# Mutating a nanobody against a bacterial prolyl isomerase

The target, a bacterial peptidyl-prolyl cis-trans isomerase: MKYTVLKEGIGTDIKAGDQASVHYIGWLKDNGNLFDSSRQRGNPFVFPVGAGRVIRGWDIGVDMMKVGGHWIFILPPELAYGQRGAGGDIPPGATLVFDVEVLGIQ

The starting binder, a nanobody (VHH): QVQLQESGGGLVQAGGSLRLSCAASERTLDNYTVGWFRQGPGKEREFAAAINGSGGRTYYADSVKGRFTISRDNDKNTVYLQMNSLKPDDTAVYYCAAAYSFAGIIYRRVEEYEYWGQGTQVTVSS

Here is the predicted structure of the unmutated complex.
């Protein structure tokens, strides 16, 4: 996967088992179509890092961040939903882009 | 551990209505997509409807769209399937299932759901 650091953050390092609180925006790389945004919903997303509750690219990527960090991830299909895709939003073989900001650990 | 219990099944005349409930114990459904699947006589289990963990997005199979409505009540930790204009072809065992929500995606395949209820029978007579 590829990533760009917009803001490194100065808070606690994220580690496996943390309940990370994030804001994110996700879109398809090929056409820019947005498939989700926690910012549009107005509520942060909270998940256990490294627990397989999110796609593989998120468990790897968020584990590298610090609280206050703001990164963009480009996730190839093998770190996302593969050739099967998901739902009506993620086509087969899709590369996903995520803008992720870690707000805290709960 | 998420334990799911369906209720509300039964016998109903064609054109009638039923409301199914899927209640969770031990853990809240707040961060789970909940789906309803059904299995008719001699058929494979098929997707009917789902609602994402934030409760904003729903998705329906073409065969039930316009007749079924899925909703959730997070205070009661329960998901409902309102079934209207029932037809004999709707006769099936109905299962609720849950999968951890990620990125607002509505899962539609059986293998994508981690937790399953035991099912409730719905029988629609002519």
């Amino acid at each position: 996967m590829k990533y760009t650091v917009l803001k490194e953050g100065i808070g606690t390092d994220i580690k496996a088992g943390d309940q990370a609180s994030v804001h994110y925006i996700g879109w398809l790389k090929d056409n820019g179509n947005l498939f989700d945004s926690s910012r549009q919903r107005g509520n942060p997303f909270v998940f256990p890092v490294g627990a397989g509750r999110v796609i593989r690219g998120w468990d790897i990527g968020v584990d590298m961040m610090k609280v206050g960090g703001h990164w963009i991830f480009i996730l190839p299909p093998e770190l996302a939903y593969g050739q099967r895709g998901a739902g009506g939003d993620i086509p087969p073989g899709a590369t996903l882009v995520f803008d992720v900001e870690v707000l805290g650990i709960q | 551990q998420v334990q799911l219990q369906e209720s509300g099944g039964g016998l109903v005349q064609a054109g009638g209505s039923l409301r199914l409930s899927c209640a969770a114990s031990e853990r809240t459904l707040d961060n789970y997509t909940v789906g309803w699947f059904r299995q008719g006589p001699g058929k494979e289990r098929e997707f009917a409807a789902a609602i994402n963990g934030s409760g904003g997005r729903t998705y329906y199979a073409d065969s039930v769209k316009g007749r079924f409505t899925i909703s959730r009540d997070n205070d009661k930790n329960t998901v409902y399937l309102q079934m209207n204009s029932l037809k004999p072809d709707d006769t099936a065992v109905y299962y609720c299932a849950a999968a951890y929500s990620f990125a607002g995606i509505i899962y539609r395949r059986v293998e994508e759901y981690e937790y399953w209820g035991q099912g409730t029978q719905v029988t629609v007579s002519s």

The site centred on a hydrophobic pocket formed by the target's Tyr24, Phe45, Val54, Ile55, Trp58, Tyr81 and Phe98, with Arg41, Arg53, Arg84 and Asp89 around it. The nanobody's CDR3 loop placed Phe102 in this pocket, while its Arg57, Glu111 and Glu114 formed salt bridges with target Asp89, Arg84 and Arg53, respectively.

Every structure and binding outcome here was computed, and nothing was tested experimentally. Residues are numbered sequentially along each chain, not by an antibody scheme. All mutations were in the binder, and each trial was built on and compared with the best design so far.

## CDR3 and the neighbouring CDR1

Trial 1 combined Y100Q and R109D in CDR3, and the pair ranked worse than the start. Tyr100 had rested against target Arg53 and hydrogen-bonded to the backbone of Val46. Arg109 had lain against target Arg84 and bonded to its backbone, despite their like charges. Aspartate might have complemented that charge, but it is much shorter, and glutamine lacks a ring. The variant could not be placed reliably, and neither mutation could be blamed alone.

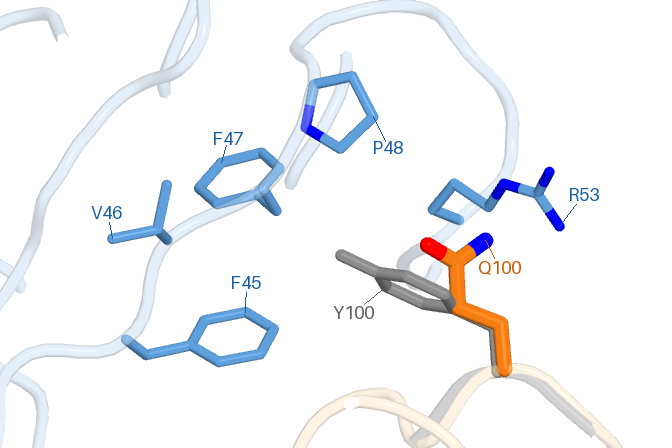
Y100Q, laid onto the earlier pose, with the old side chain in gray, the new one in orange and target residues Phe45 to Pro48 and Arg53 in blue. Only one of the repeated predictions is pictured each time, with dashes for its possible hydrogen bonds; the description keeps to bonds found in a majority of the models.

Trial 2 tried Y100M alone, which underperformed in silico. No dependable binding geometry emerged. Methionine is hydrophobic, but it offers neither tyrosine's flat face for target Arg53 nor its hydroxyl for Val46, so greasiness alone seemed insufficient.

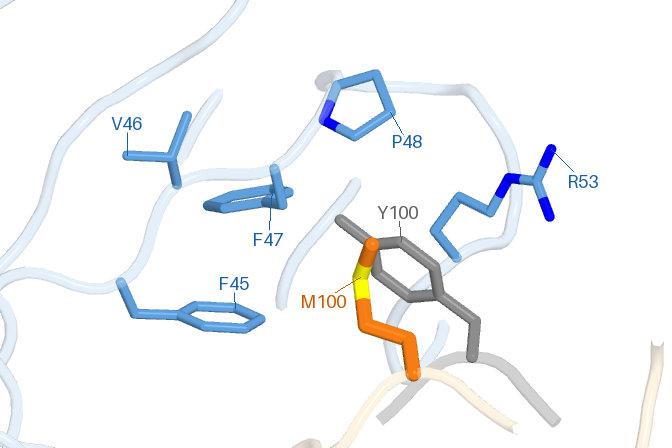
Y100M beside target Phe45, Val46, Phe47, Pro48 and Arg53.

In trial 3, Y100E and G104V together lowered predicted affinity. Glutamate could in principle pair with target Arg53, but it removed the ring again. Gly104 had made a backbone hydrogen bond to target Asp36, where a branched side chain may have crowded the loop. The pose was uncertain, and the two effects could not be separated.

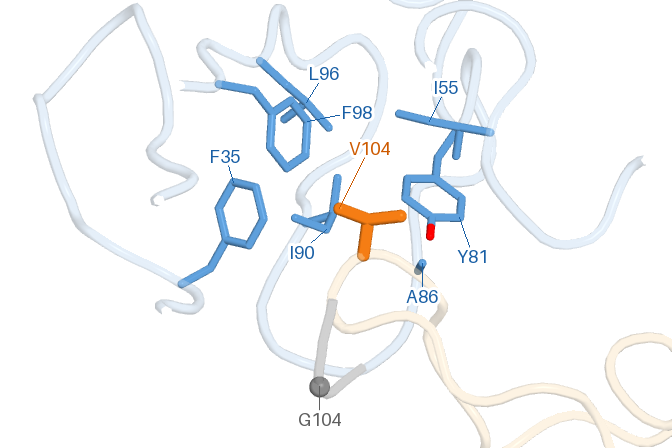
G104V, laid onto the earlier pose, near target Phe35, Ile55, Tyr81, Ala86, Ile90 and Phe98.

Trial 4 introduced A103Y in CDR3, and the predicted effect was negative. Ala103 had only grazed target Tyr24, Phe35 and Asp36. The tyrosine variant found no convincing placement, perhaps because a large, rigid ring did not fit there.

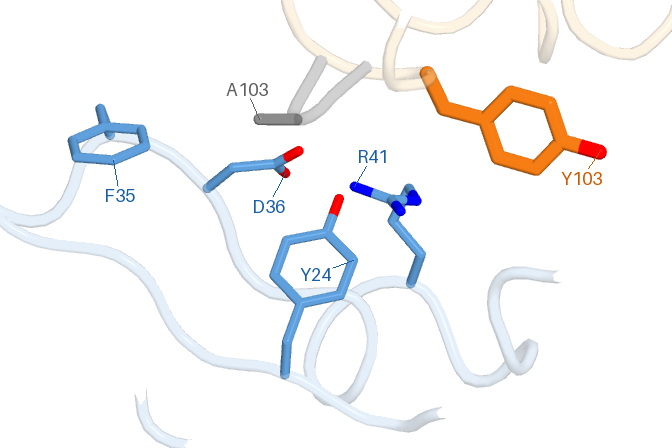
A103Y, laid onto the earlier pose, with target Tyr24, Phe35, Asp36 and Arg41.

The smaller A103T, in trial 5, also ranked worse. Its pose was likewise unresolved. Threonine branches right beside the backbone, so it may have added bulk near target Tyr24, Phe35 and Asp36 without reaching a new partner.

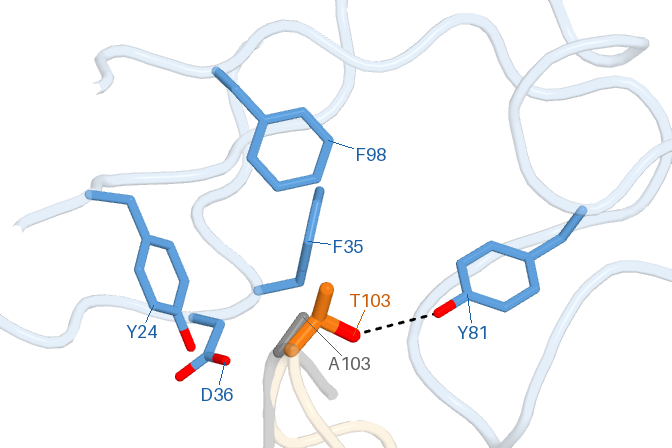
A103T among target Tyr24, Phe35, Asp36, Tyr81 and Phe98.

Trial 6 made N31G in CDR1, which was predicted to destabilize the complex. Asn31 had no consistent contact with the target and the variant had no trustworthy pose, so contacts did not explain the result. Glycine may have loosened the loop.

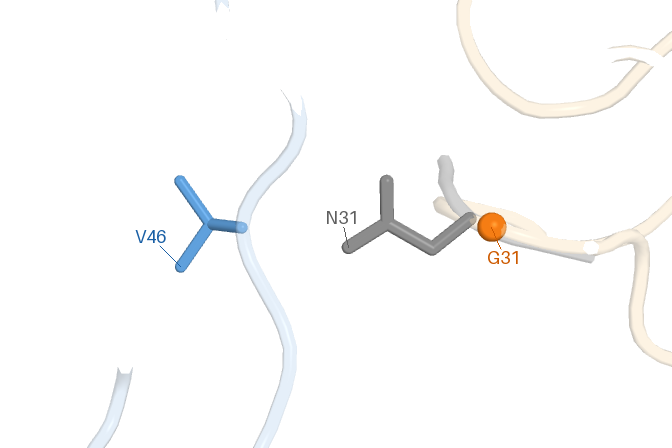
N31G near target Val46.

With S101T in trial 7, predicted affinity rose. Ser101, in CDR3, had brushed target Phe45 and Arg53, and threonine only brushed Phe45. No new contact accounted for the gain, though a branched residue might have steadied the loop beside Phe102. This became the best design so far.

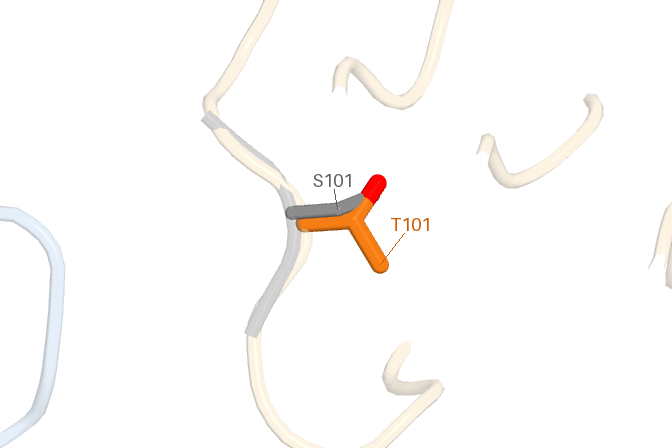
S101T, with no target residue near enough to be drawn.

## The pocket and its rim

Trial 8 paired N52S in CDR2 with F102L in CDR3 and underperformed the S101T design in silico. Neither residue at position 52 touched the target consistently. Leu102 kept the packing against target Phe45, Val54, Trp58 and Phe98 but lost Ile55.

Nearby contacts shifted too. Binder Asn31, Ile105 and Ile106 gained target Phe45, Phe35 and Gly87, respectively, while Ile105 left Ala86 and binder Tyr107 lost a hydrogen bond to Tyr81. Leucine probably filled the pocket less fully, although its effect was not isolated.

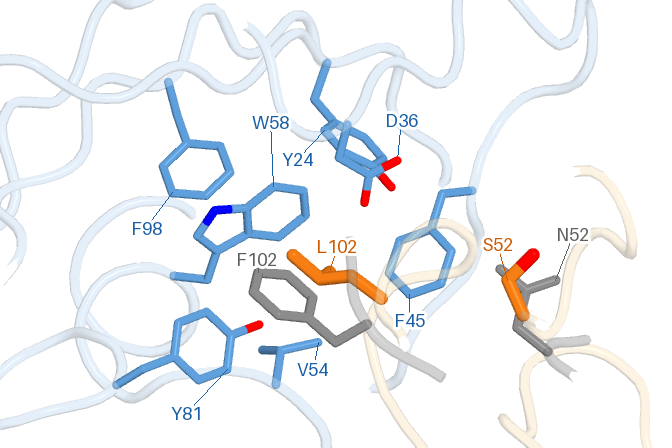
F102L and N52S, with target Tyr24, Asp36, Phe45, Val54, Trp58, Tyr81 and Phe98.

Trial 9 combined R57I in CDR2 with Y100F, and predicted affinity fell sharply. Isoleucine could not maintain Arg57's salt bridge to target Asp89. Phenylalanine kept the ring that had lain against target Phe45 and Arg53, but lacked the hydroxyl for Val46. Without a reliable pose, either loss could have been responsible.

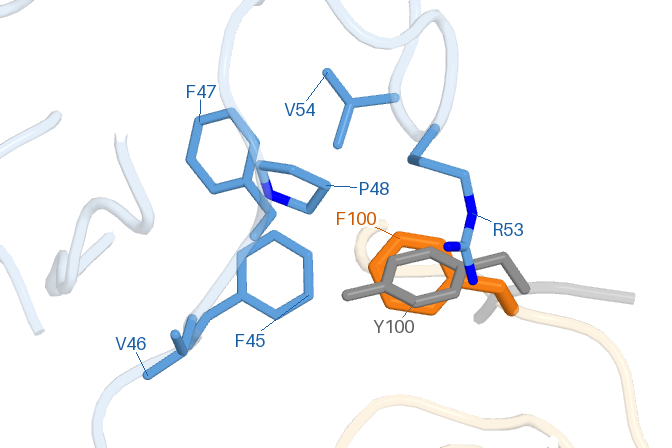
Y100F alongside target Phe45 to Pro48, Arg53 and Val54.

G104K, in trial 10, ranked far worse. The model could not settle on a placement for this variant. Gly104 had brought its backbone close enough to bond to target Asp36. Together with the earlier valine variant, this suggested little room for a side chain, even one opposite in charge to Asp36.

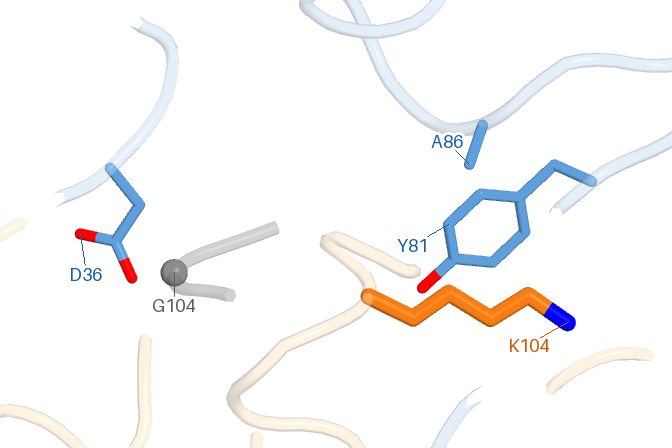
G104K, laid onto the earlier pose, near target Asp36, Tyr81 and Ala86.

Trial 11 made A103Q, which outperformed the best design so far in silico. Alanine had packed against target Phe35, whereas glutamine hydrogen-bonded to Arg41 and lay against Phe45. Its slender, flexible chain and polar tip plausibly reached partners that tyrosine and threonine could not.

Binder Phe102 also gained target Tyr24, and Asn31 now touched Phe45 and bonded to the Val46 backbone, which Tyr100 released. Binder Ile105 left target Tyr81, and binder Arg27 no longer sat near the like-charged Arg53. A103Q was carried forward with S101T.

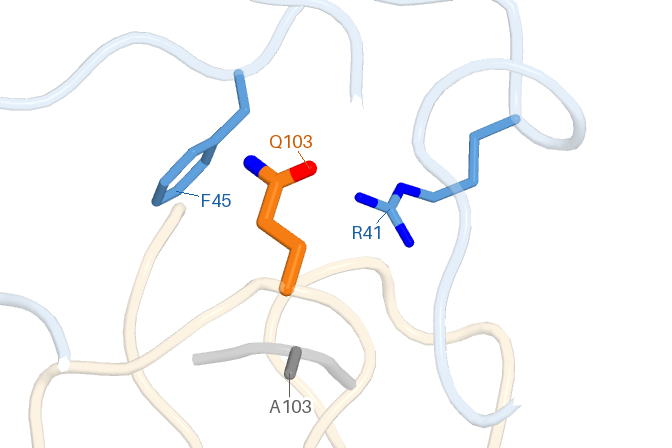
A103Q with target Arg41 and Phe45, the old binder laid onto the new pose.

In trial 12, E112P in CDR3 had a strongly negative predicted effect. Glu112 had only skimmed target Gly85, Ala86 and Gly87, so lost contacts explained little. Proline restricts the backbone and removes its amide hydrogen, which may have distorted the loop. No credible pose was obtained.

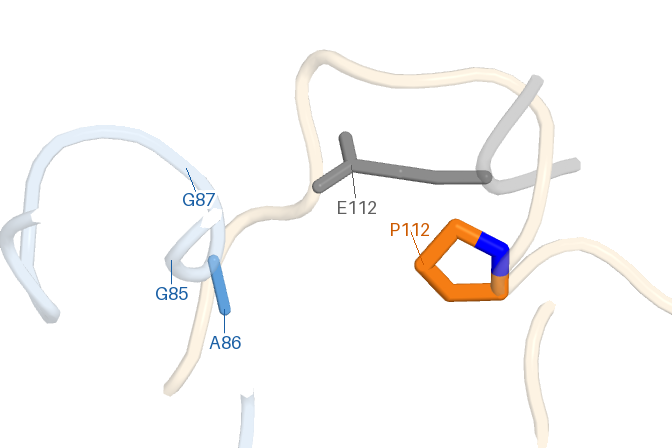
E112P near target Gly85, Ala86 and Gly87.

Trial 13 tested Y100V, which ranked much worse. Where tyrosine had packed against target Arg53, valine hardly reached it, and binder Asn31 lost both Phe45 and Val46. Binder Ser54 and Gln103 gained packing on target Arg41, and Ile105 regained Tyr81, but this apparently did not compensate. The result again pointed to a need for a ring at position 100.

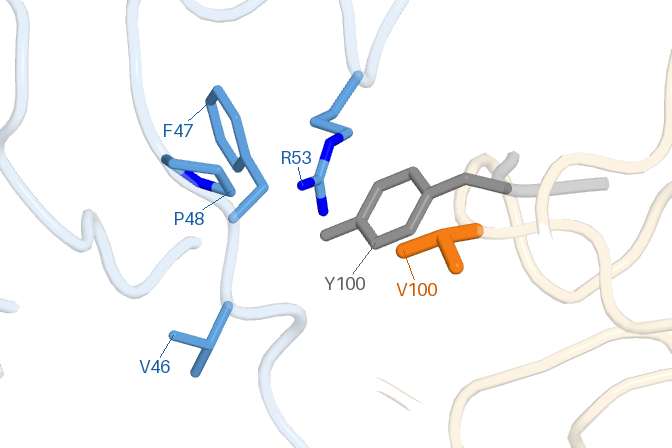
Y100V beside target Val46, Phe47, Pro48 and Arg53.

## CDR2 and the centre of CDR3

Trial 14 joined G56D in CDR2 with Y100F, and the pair was predicted to stabilize the complex. Gly56 had lacked a steady partner, whereas aspartate formed a salt bridge with target Arg41. Phe100 kept target Arg53 and added packing against Phe45, Phe47 and Pro48. Binder Ser54 gained a hydrogen bond to Arg41, while Gln103 gained a backbone hydrogen bond to target Tyr24 and packing on Ser38.

Both mutations were kept, and neither could take sole credit. The contrast with trial 9 suggested that R57I had been the liability there, although the backgrounds differed: by now Tyr100 had already given up its bond to Val46.

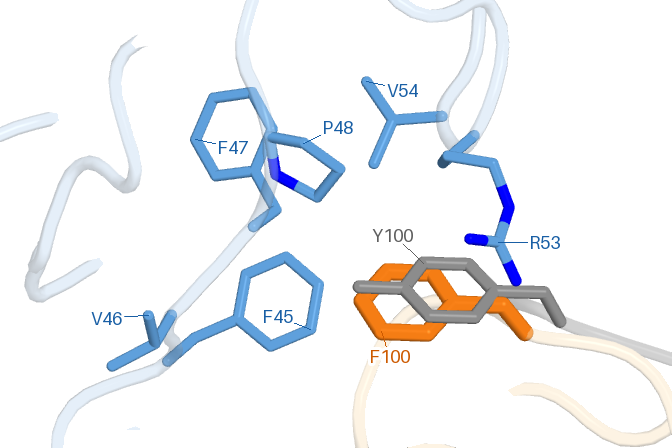
Y100F with target Phe45, Val46, Phe47, Pro48, Arg53 and Val54.

Trial 15 made S54A in CDR2, and the predicted effect was positive. Alanine kept serine's packing against target Arg41 but lost the hydrogen bond, and binder Phe100 lost Pro48. These losses did not explain the gain, though the hydroxyl may have been dispensable with Asp56 already engaging Arg41. The mutation was retained.

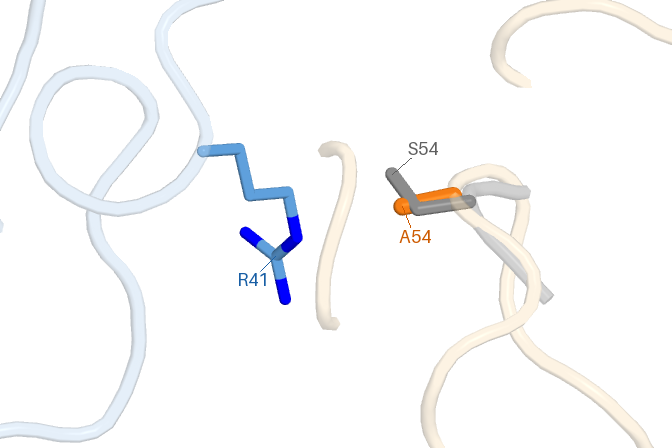
S54A beside target Arg41.

Trial 16 restored the original alanine with Q103A, and predicted affinity dropped steeply. Gln103 had packed against target Ser38, Arg41 and Phe45, bonded to the backbones of Asn43 and Pro44, and used its own backbone to bond to Tyr24. Alanine merely grazed Tyr24, Phe35 and Asp36.

Binder Asp56 also lost its salt bridge, and Asn31 its bond to target Val46. New contacts from binder Ile105 to target Tyr81 and Ala86, and from Arg109 to Gly85, did not offset this. Glutamine thus appeared to support its neighbours' interactions as well as its own.

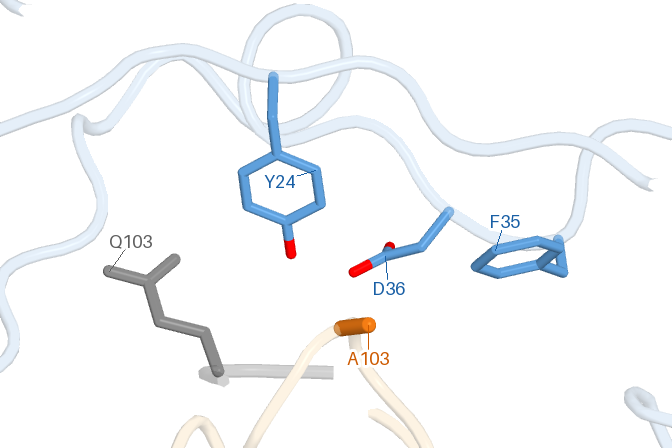
Q103A with target Tyr24, Phe35 and Asp36, the old binder laid onto the new pose.

## The whole interface

The best design overall came from trial 15 and carried S54A, G56D, Y100F, S101T and A103Q. It ranked far better than the start, and its interface was predicted with confidence.

Its sequence: QVQLQESGGGLVQAGGSLRLSCAASERTLDNYTVGWFRQGPGKEREFAAAINGAGDRTYYADSVKGRFTISRDNDKNTVYLQMNSLKPDDTAVYYCAAAFTFQGIIYRRVEEYEYWGQGTQVTVSS

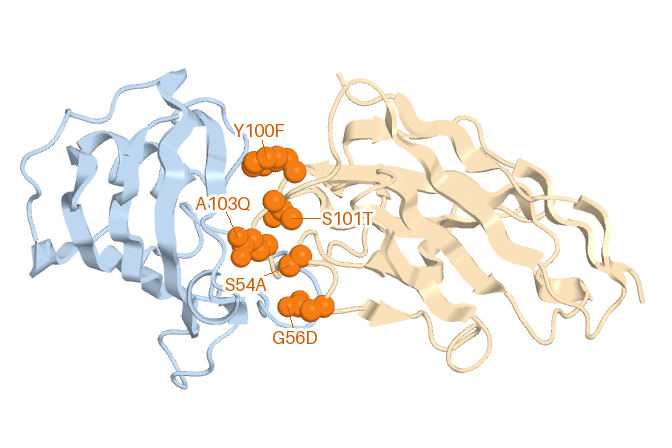
The final complex, with the target in pale blue, the binder in pale orange and the side chains that differ from the start as orange spheres.

At the core, the predictions favored binder Phe102 in the hydrophobic pocket and an aromatic ring at position 100 against target Phe45, Phe47 and Arg53. They favored a long, flexible, polar glutamine at 103, reaching toward target Arg41 and the backbones of Asn43 and Pro44. Beside these, they preferred threonine at 101 and glycine at 104, whose backbone bonded to target Asp36.

Around the rim, the favored design matched charges: binder Asp56 with target Arg41, Arg57 with Asp89, Glu111 with Arg84 and Glu114 with Arg53. A small alanine at 54 rested against Arg41, and Asn31 bonded to the Val46 backbone.

The predictions disfavored non-aromatic residues at 100, tyrosine or threonine at 103, bulk at 104, glycine at 31 and proline at 112. F102L, R57I and R109D also looked risky, though each was tried only alongside another mutation.